Reworking a Two-Helix Minibinder Against a Bacterial HD Domain-Containing Protein

The target is an HD domain-containing protein from bacteria, possibly one domain of a longer chain.

Target sequence: MDNIKESLLRAMEGYFGGDERRINHARRVTDYAEGLMATEGGDYPIVIGAAVLHDIGIHEAERKYHSSGGKFQEKEGPPIARRILTGLGFERGHIEEICAIIGHHHSPGKINTVNFKVLYDADWLVNLGDEFDIRDKNKLASIIDTVFLTASGRTLAREIYFKG

Starting binder sequence: SREELRRDLEFLKIMLDRFEKEYDKVAKRLKEAEEEKEKNKDDDKKSKEIEEKIKKIKKALEILEEEMEELKEEIKELEKELQ

In silico complex, binder last:
């Protein structure tokens, strides 16, 4: 029997197909989420399910709106994630929570569980390097101090981007 | 507290910046689609396909613009509270 993480990764990879960029992003976010759980806690199947599948709506968002912006991903991701999770035999309560996290992962403040906070911070750990000029240390420090929801996420972001 | 309000304000500004970047990407796609339409104006099938694409892009821009306006209003409210 494959473990739950490997089953989720295979399903996500099967869905994205040749889209290596999206696959690699999901894998990196999942690795960070798993690491943050060691300190912050959370429910493993929920956190890992959300981390692996959080961007699963990108292809539909691009098809329908010609944009993969967060609002469109939040709209398109949950139905796809529900289908995948159902096929993997996840419990209904877990499916509902994972889909809710995916539907709000660009809209913090509405879900305040540890599960959400860990996924949200893991996504930011990856996105900082992709979205901002990491050479602009003053701006980067301000963003790190502002956007992260967990102390562990903030600490790890500083370690990654401000090596001392 | 005032410190929490200042942090909330900075967070909203970061989110607005993210929305503005997405808006600019989609606006660039609109410009490209309009140029493509002009290049294919004599091909009725292609023109119709491009026009449907343009409609989807314009709808996406409307949605993004509404979200940005909501953020701008919230920013104004917090700035007023901090004065």
């Amino acid at each position: 029997m494959d473990n739950i993480k490997e089953s989720l990764l295979r399903a996500m990879e099967g869905y994205f197909g040749g889209d290596e960029r999206r696959i690699n992003h999901a894998r990196r976010v999942t690795d960070y989420a798993e690491g943050l759980m060691a300190t912050e806690g959370g429910d493993y199947p929920i956190v890992i399910g959300a981390a692996v599948l959080h961007d699963i709506g990108i292809h539909e968002a691009e098809r329908k709106y010609h944009s993969s912006g967060g609002k469109f991903q939040e709209k398109e991701g949950p139905p796809i994630a529900r289908r995948i999770l159902t096929g993997l035999g996840f419990e209904r309560g877990h499916i509902e929570e994972i889909c809710a996290i995916i539907g709000h992962h660009h809209s913090p403040g509405k879900i305040n569980t540890v599960n959400f906070k860990v996924l949200y911070d893991a996504d930011w750990l990856v996105n900082l390097g992709d979205e901002f000029d990491i050479r602009d240390k003053n701006k980067l420090a301000s963003i790190i101090d502002t956007v992260f929801l967990t102390a562990s996420g903030r600490t790890l972001a500083r370690e990654i981007y401000f090596k001392g | 507290s005032r410190e929490e309000l200042r942090r909330d304000l900075e967070f909203l500004k970061i989110m607005l910046d993210r929305f503005e970047k997405e808006y600019d990407k989609v606006a660039k796609r609109l410009k490209e689609a309009e140029e493509e339409k002009e290049k294919n104006k004599d091909d009725d099938k292609k023109s119709k396909e491009i026009e449907e694409k343009i409609k989807k892009i314009k709808k996406a821009l409307e949605i993004l613009e509404e979200e940005m306006e909501e953020l701008k209003e919230e920013i104004k409210e917090l700035e007023k509270e901090l004065q």

Every structure and every outcome described here is computed, not measured, so real binding could turn out differently from what the models predict.

Trial 1 combines four mutations: asparagine in place of Glu10 and glutamine in place of Glu22, both on the binder's helix 1, and tyrosine in place of both Ala60 and Glu67 on helix 2. In the starting design, Glu10 packs against the target's Thr146, Glu22 hydrogen-bonds to Ser67 and the backbone of Gly69, Ala60 sits against Tyr65 and Phe72, and Glu67 forms a salt bridge with Lys71. The four together yield a binder predicted to grip the target far less firmly than the starting design. The model finds no reliable pose, so no new contacts can be read. One likely factor is the lost negative charge opposite Lys71.

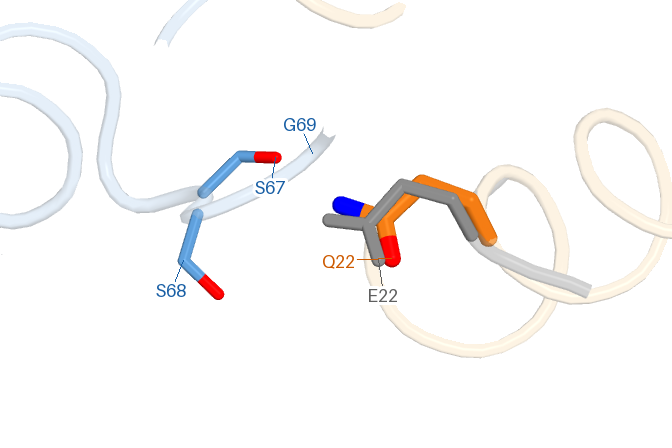
Glutamine (orange) in place of the binder's Glu22 (gray), laid onto the earlier design's pose, with the target's Ser67, Ser68 and Gly69 in blue. Throughout, dashed lines are the polar contacts of just the one model drawn; the text goes by what most predictions agree on, which may be fewer bonds.

Trial 2 also starts from the original design. It places histidine at Glu22, glutamine at Val26, arginine at Ile57 and serine at Glu67. Val26, on helix 1, only grazes the target's His66 and Ser67, while Ile57, on helix 2, packs on His66; Glu22 and Glu67 make the polar contacts already described. Computed for this set: far weaker binding to the target. Again no dependable pose emerges. Arginine's charge probably suits the apolar position of Ile57 poorly, but the mutations cannot be separated.

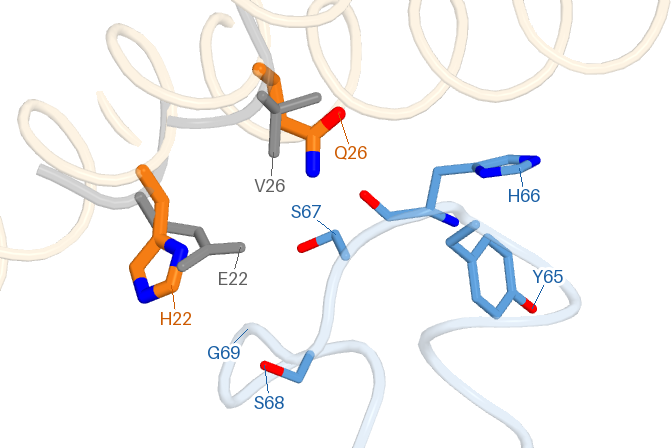
Histidine in place of Glu22 and glutamine in place of Val26, laid onto the earlier design's pose, near the target's Tyr65, His66, Ser67, Ser68 and Gly69.

Trial 3 puts histidine at Glu10, alanine at Phe11, phenylalanine at Arg18 and proline at Glu67. On helix 1, Phe11 packs against the target's Pro108, Thr146 and Val147, and Arg18 lies on Trp124 while pairing with Glu131. Assessed with all four mutations, the binder is predicted to underperform the incumbent, still the starting design, by a wide margin. The pose is not trustworthy. Proline tends to break helices, which may be part of the reason.

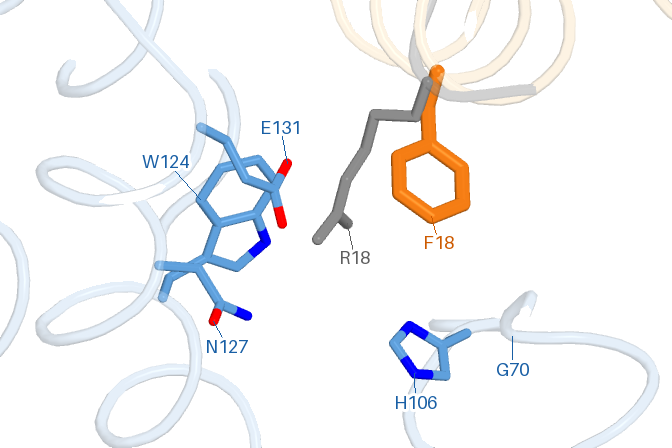
Phenylalanine in place of Arg18, laid onto the earlier design's pose, near the target's Gly70, His106, Trp124, Asn127 and Glu131.

Trial 4 makes two mutations on helix 2: serine in place of Ala60 and histidine in place of Leu71. Ala60 packs on the target's Tyr65 and Phe72; Leu71 has no steady contact. This variant has been scored against the incumbent, and its predicted binding is judged better, so both mutations are carried forward. Ser60 keeps the packing and adds a hydrogen bond to the backbone of Tyr65, whereas His71 still touches nothing steadily and Phe11 loses Val147. The small, polar serine is the likelier source of the gain, though the pair is not tested apart.

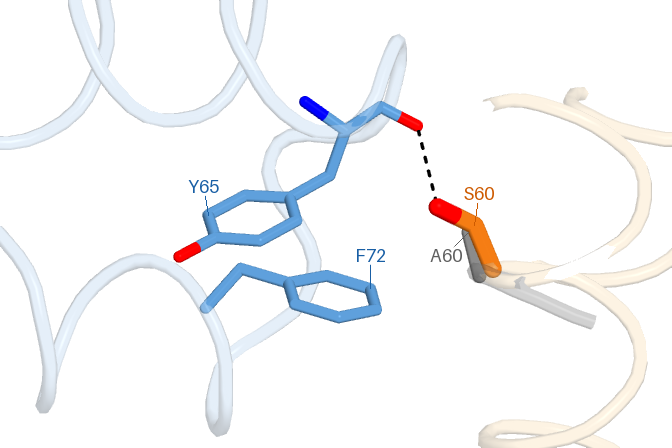
Serine in place of Ala60, with the target's Tyr65 and Phe72.

Trial 5 adds to that new incumbent lysine at Glu10, phenylalanine at Met15, serine at Val26 and phenylalanine at Leu64. Here Met15 packs on the target's Trp124, Val26 on Ser67, and Leu64, on helix 2, on Phe72. The combination yields a binder predicted to grip the target less firmly than the incumbent, which stays. Lys10 and Ser26 make only glancing contact, Phe15 moves to Pro108, and Phe64 reaches both Ser67 and Phe72. Glu22 loses its hydrogen bonds to Ser67 and Gly69, a plausible reason for the decline.

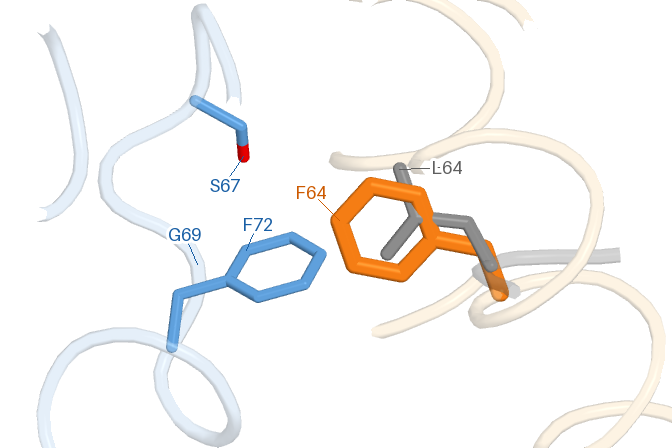
Phenylalanine in place of Leu64, with the target's Ser67, Gly69 and Phe72.

Trial 6 places lysine at Glu10 and tyrosine at Phe11, Arg18 and Glu67. The old residues pack on Thr146, pack on Pro108 and Thr146, pair with Glu131, and pair with Lys71, respectively. Computed for this variant: far weaker binding to the target, and the incumbent stands. Tyr11 gains a hydrogen bond to Tyr120, Tyr18 packs on Trp124, Glu131 and Phe132, and Tyr67 still packs on Lys71. Yet neutral tyrosine cannot replace either salt bridge, which probably outweighs the added contact.

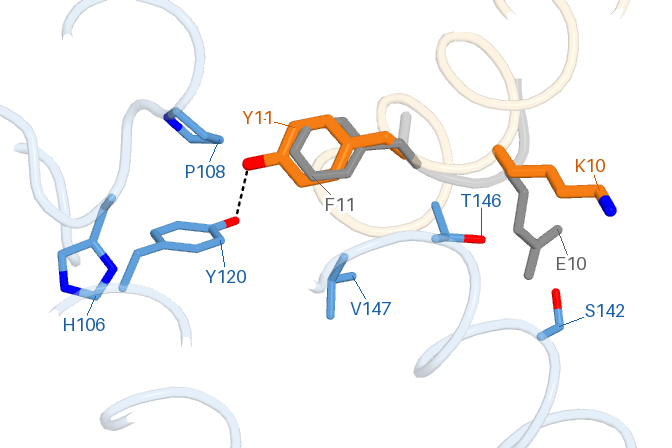
Tyrosine in place of Phe11 and lysine in place of Glu10, with the target's His106, Pro108, Tyr120, Ser142, Thr146 and Val147.

Trial 7 changes two helix 1 residues: isoleucine for Val26 and leucine for Arg29. Val26 packs on the target's Ser67; Arg29 forms a salt bridge with Glu62 and a hydrogen bond to the backbone of His66. Assessed with both, the binder is predicted to fall far short of the incumbent, which is kept. Ile26 still packs on Ser67, but Leu29 merely brushes His66. Leucine's inability to make polar contacts likely matters most.

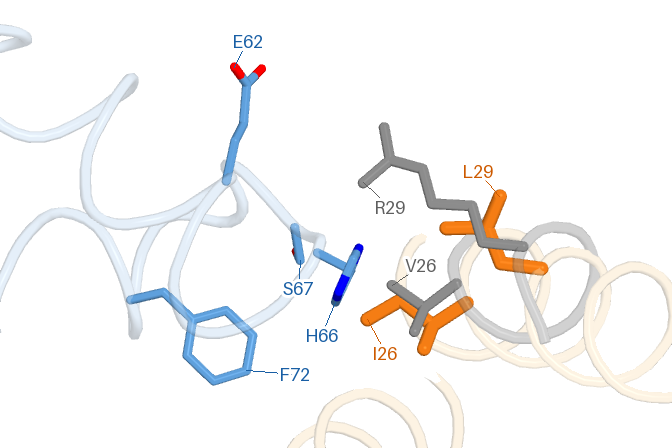
Isoleucine in place of Val26 and leucine in place of Arg29, with the target's Glu62, His66, Ser67 and Phe72.

Trial 8 introduces valine at Met15, leucine at Arg18, lysine at Glu22 and arginine at Ile63. Met15 and Arg18 both lie on the target's Trp124, Arg18 also pairs with Glu131, Glu22 hydrogen-bonds along the Ser67–Gly69 loop, and Ile63, on helix 2, packs on Phe72. The variant has been scored against the incumbent, and its predicted binding is judged much worse; nothing is carried forward. No credible pose is available. Leucine cannot pair with Glu131, one probable cost among several.

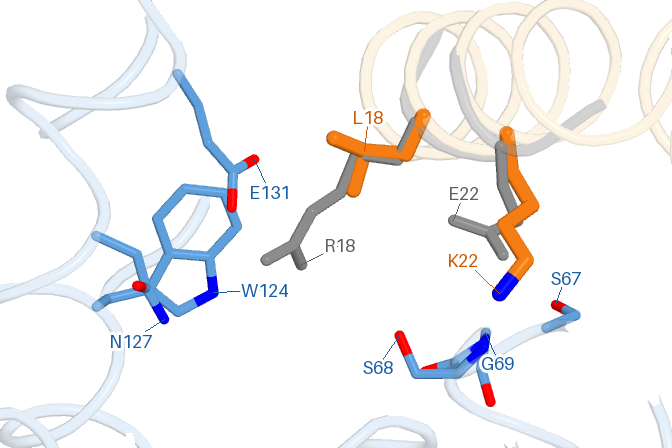
Leucine in place of Arg18 and lysine in place of Glu22, laid onto the earlier design's pose, near the target's Ser67, Ser68, Gly69, Trp124, Asn127 and Glu131.

Trial 9 pairs isoleucine at Arg7 with glutamine at Leu64. Arg7, near the start of helix 1, packs on the target's Thr146 but lies close to the like-charged Arg154; Leu64 packs on Phe72. The pair yields a binder predicted to grip the target about as firmly as the incumbent, which remains in place. Ile7 hardly meets Thr146. Gln64 keeps Phe72 and gains a hydrogen bond to Ser67, while Glu22 loses the one to Gly69's backbone. These polar changes may offset each other.

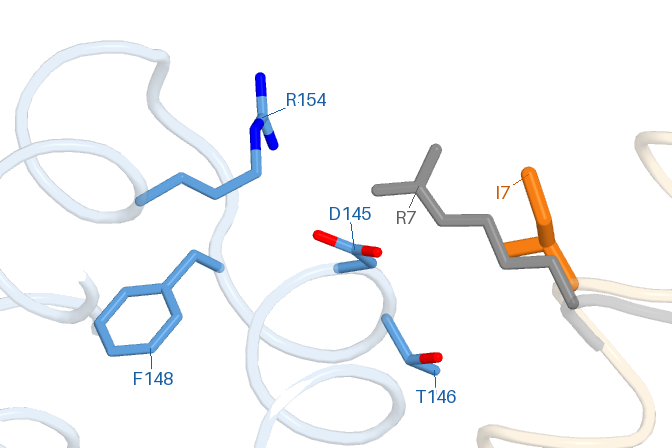
Isoleucine in place of Arg7, with the target's Asp145, Thr146, Phe148 and Arg154.

Trial 10 tries histidine at Arg7 and aspartate at Lys56. Lys56, on helix 2, packs on the target's His66. Computed for this pair: essentially unaltered binding to the target, so the incumbent stays. His7 packs on Thr146 and hydrogen-bonds to its backbone, but Glu10 loses its own packing there, and Asp56 has only slight contact with Lys64 and His66. Gains and losses seem to balance.

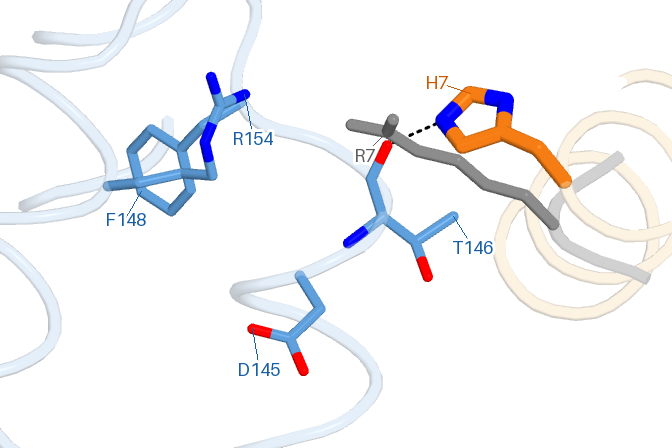
Histidine in place of Arg7, with the target's Asp145, Thr146, Phe148 and Arg154.

Trial 11 sets tryptophan at Arg7 and alanine at Glu22. The incumbent's Glu22 hydrogen-bonds to the target's Ser67 and to the backbone of Ser68 and Gly69. Assessed with both mutations, the binder is predicted to underperform the incumbent badly, and neither is kept. Trp7 packs on Thr146 and hydrogen-bonds to its backbone, but Ala22 touches nothing steadily, Glu10 loses Thr146, and the whole pose shifts. Alanine's lack of a polar side-chain group is a likely cause.

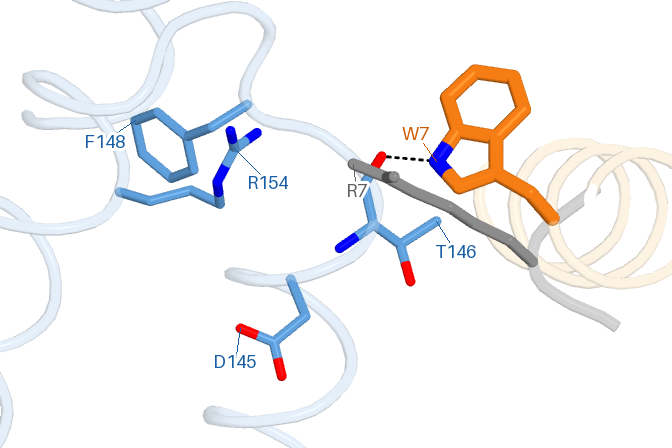
Tryptophan in place of Arg7, with the target's Asp145, Thr146, Phe148 and Arg154.

Trial 12 brings arginine at Lys25, lysine at Arg29, glutamate at Lys56 and valine at Ile63. Lys25 barely reaches the target's Ser68, Arg29 holds Glu62 and His66's backbone, Lys56 packs on His66, and Ile63 packs on Phe72. The variant has been scored against the incumbent, and its predicted binding is judged better; all four mutations are carried forward. Arg25 has no steady contact, Lys29 keeps only the backbone hydrogen bond, Glu56 hydrogen-bonds to His66, and Val63 still covers Phe72. Elsewhere Asp17 forms a salt bridge with Lys139, though Lys21 now sits near that same positive charge. The new polar contacts may explain the gain, but no single mutation can be credited.

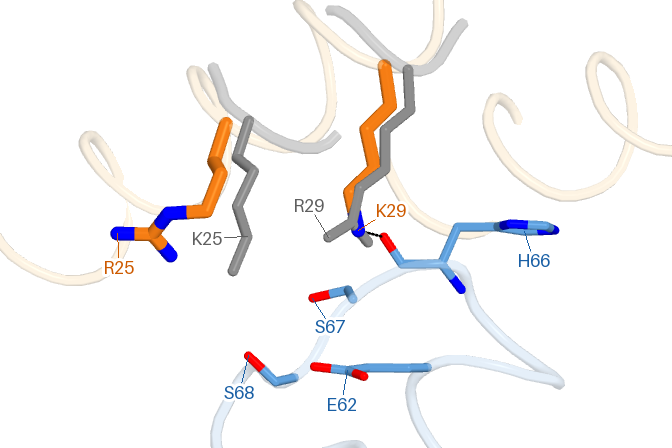
Lysine in place of Arg29 and arginine in place of Lys25, with the target's Glu62, His66, Ser67 and Ser68.

Trial 13 gives this newer incumbent leucine at Glu10 and arginine at Glu73. Glu10 packs on the target's Thr146; Glu73, on helix 2, makes no steady contact. The pair yields a binder predicted to grip the target about as firmly as the incumbent, which is retained. Leu10 packs on Ser142 and Thr146, and Arg73 remains uninvolved. Ile14 gains Phe132 but gives up Thr146 and Val147, and Met15 leaves Trp124. Contacts are exchanged rather than clearly added.

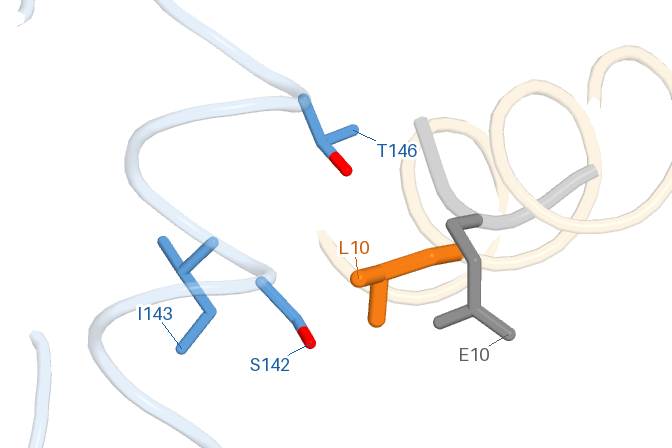
Leucine in place of Glu10, with the target's Ser142, Ile143 and Thr146.

Trial 14 places glutamine at both Phe11 and Glu22. Phe11 packs on the target's Pro108, Thr146 and Val147; Glu22 hydrogen-bonds to Ser67 and packs on Gly69. Computed for this pair: weaker binding to the target, and the incumbent stays. Gln11 makes only faint contact with Pro108, Tyr120 and Thr146, while Gln22 keeps Gly69 but not the hydrogen bond. Asp17 also loses Lys139. Polar glutamine is probably a poor stand-in for phenylalanine's apolar ring.

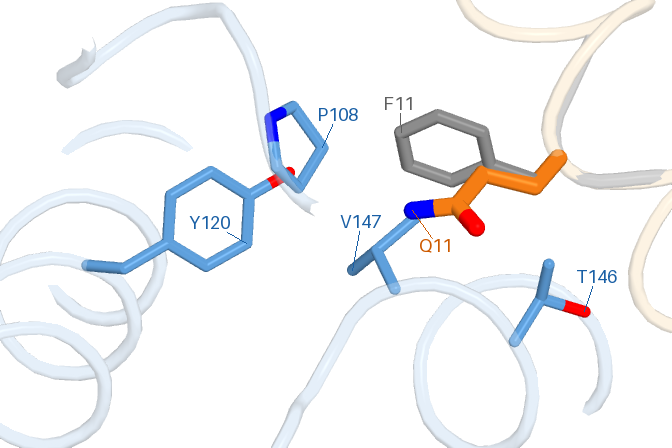
Glutamine in place of Phe11, with the target's Pro108, Tyr120, Thr146 and Val147.

Trial 15 combines serine at Glu10, leucine at Val26, glutamate at Lys29 and alanine at Glu56. Lys29 and Glu56 both hydrogen-bond at the target's His66, the lysine to its backbone. Assessed with all four, the binder is predicted to trail the incumbent by a large margin, and none is kept. Ser10 scarcely meets Thr146, Leu26 packs on His66 instead of Ser67, Glu29 hydrogen-bonds to His66, and Ala56 packs on Tyr65. Asp17's salt bridge and Leu64's packing on Phe72 disappear, which plausibly hurts.

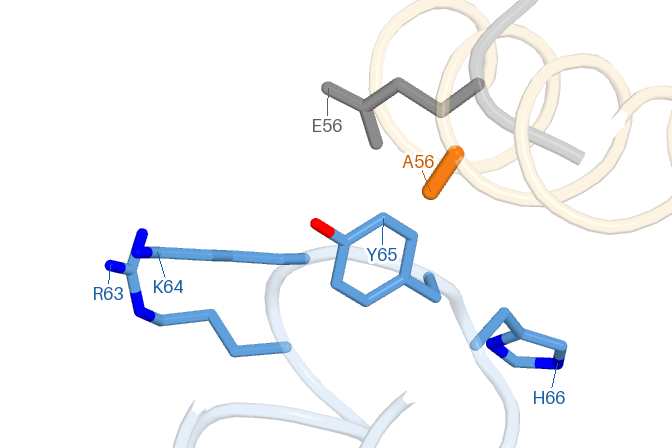
Alanine in place of Glu56, with the target's Arg63, Lys64, Tyr65 and His66.

Trial 16 introduces arginine at Glu10, isoleucine at Val26, glutamate at Val63 and phenylalanine at Glu67. Val63 packs on the target's Phe72, and Glu67 pairs with Lys71. The variant has been scored against the incumbent, and its predicted binding is judged far worse, so the incumbent holds. Arg10 hydrogen-bonds to Thr146, Ile26 keeps Ser67, Glu63 adds a salt bridge with Lys75, and Phe67 packs on Lys71 without pairing. Leu64 loses Phe72 and Asp17 loses Lys139. The new salt bridge apparently does not make up for the two that vanish.

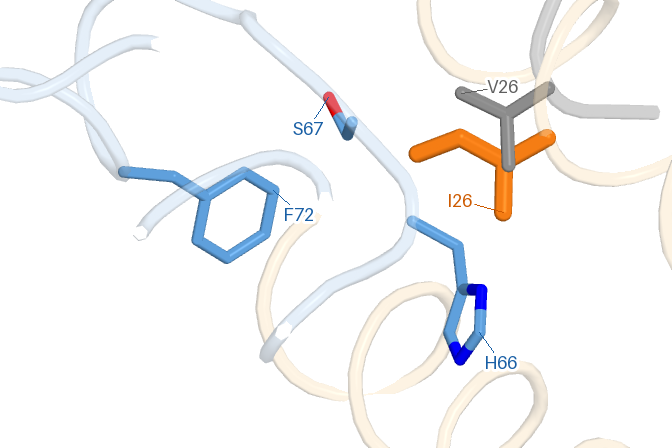
Isoleucine in place of Val26, with the target's His66, Ser67 and Phe72.

Trial 17 tests glutamine at Ile14, glutamate at Asp17, methionine at Lys21 and glutamate at Leu64. Ile14 packs on the target's Ile143, Thr146 and Val147, Asp17 pairs with Lys139, and Lys21 lies near that lysine. The set yields a binder predicted to grip the target less firmly than the incumbent, which is unchanged. Gln14 packs on Lys139 and Ile143, Glu17 and Met21 have no steady contact, and Glu64 hydrogen-bonds to Ser67 while still packing on Phe72. Phe11 loses Pro108 and Arg18 loses Trp124. Less apolar packing and a missing salt bridge fit the decline.

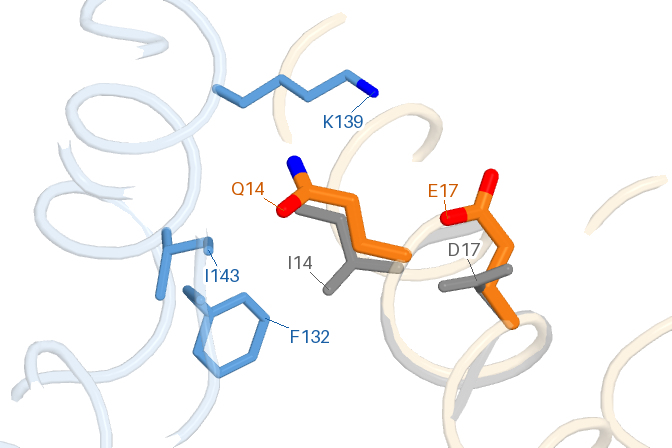
Glutamine in place of Ile14 and glutamate in place of Asp17, the old binder laid onto the new pose, with the target's Phe132, Lys139 and Ile143.

The overall best is the design from trial 12, predicted to bind better than the starting one. It carries Arg25, Lys29, Glu56, Ser60, Val63 and His71.

Final binder sequence: SREELRRDLEFLKIMLDRFEKEYDRVAKKLKEAEEEKEKNKDDDKKSKEIEEKIKEIKKSLEVLEEEMEEHKEEIKELEKELQ

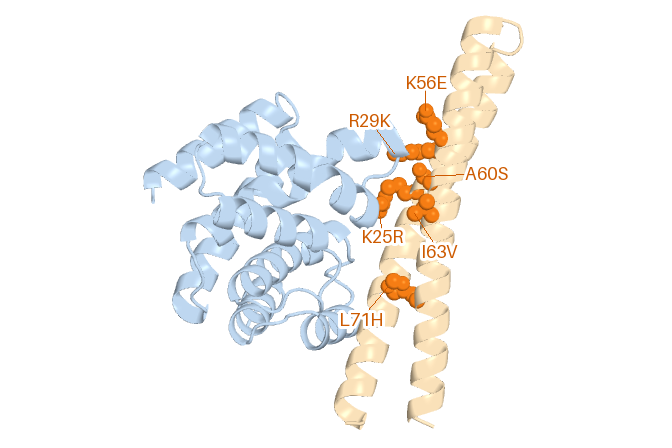
The whole final complex, target pale blue and binder pale orange, with the side chains that differ from the start as orange spheres.

What this target wants, as far as the predictions go, is an apolar strip flanked by well-placed charges. On helix 1 they favor phenylalanine at 11 and isoleucine at 14, facing Pro108, Ile143, Thr146 and Val147. Arginine suits 18, where it meets Trp124 and Glu131, and glutamate suits 22, beside the Ser67–Gly69 loop; every replacement tried at either position sits in a losing set. Aspartate at 17 can pair with Lys139, and lysine at 29 can reach His66's backbone. On helix 2, the predictions favor a hydrogen-bonding glutamate at 56, a small serine at 60, apolar valine at 63 and leucine at 64 against Phe72, and glutamate at 67 opposite Lys71. Positions 7 and 10 look more forgiving, and glutamine at 64 is tolerated in one pairing. Best avoided are charges at 63, loss of charge at 18 or 67, and polar replacements at 11 or 14. Because the mutations always come in groups, these remain leanings, not proven rules for single residues.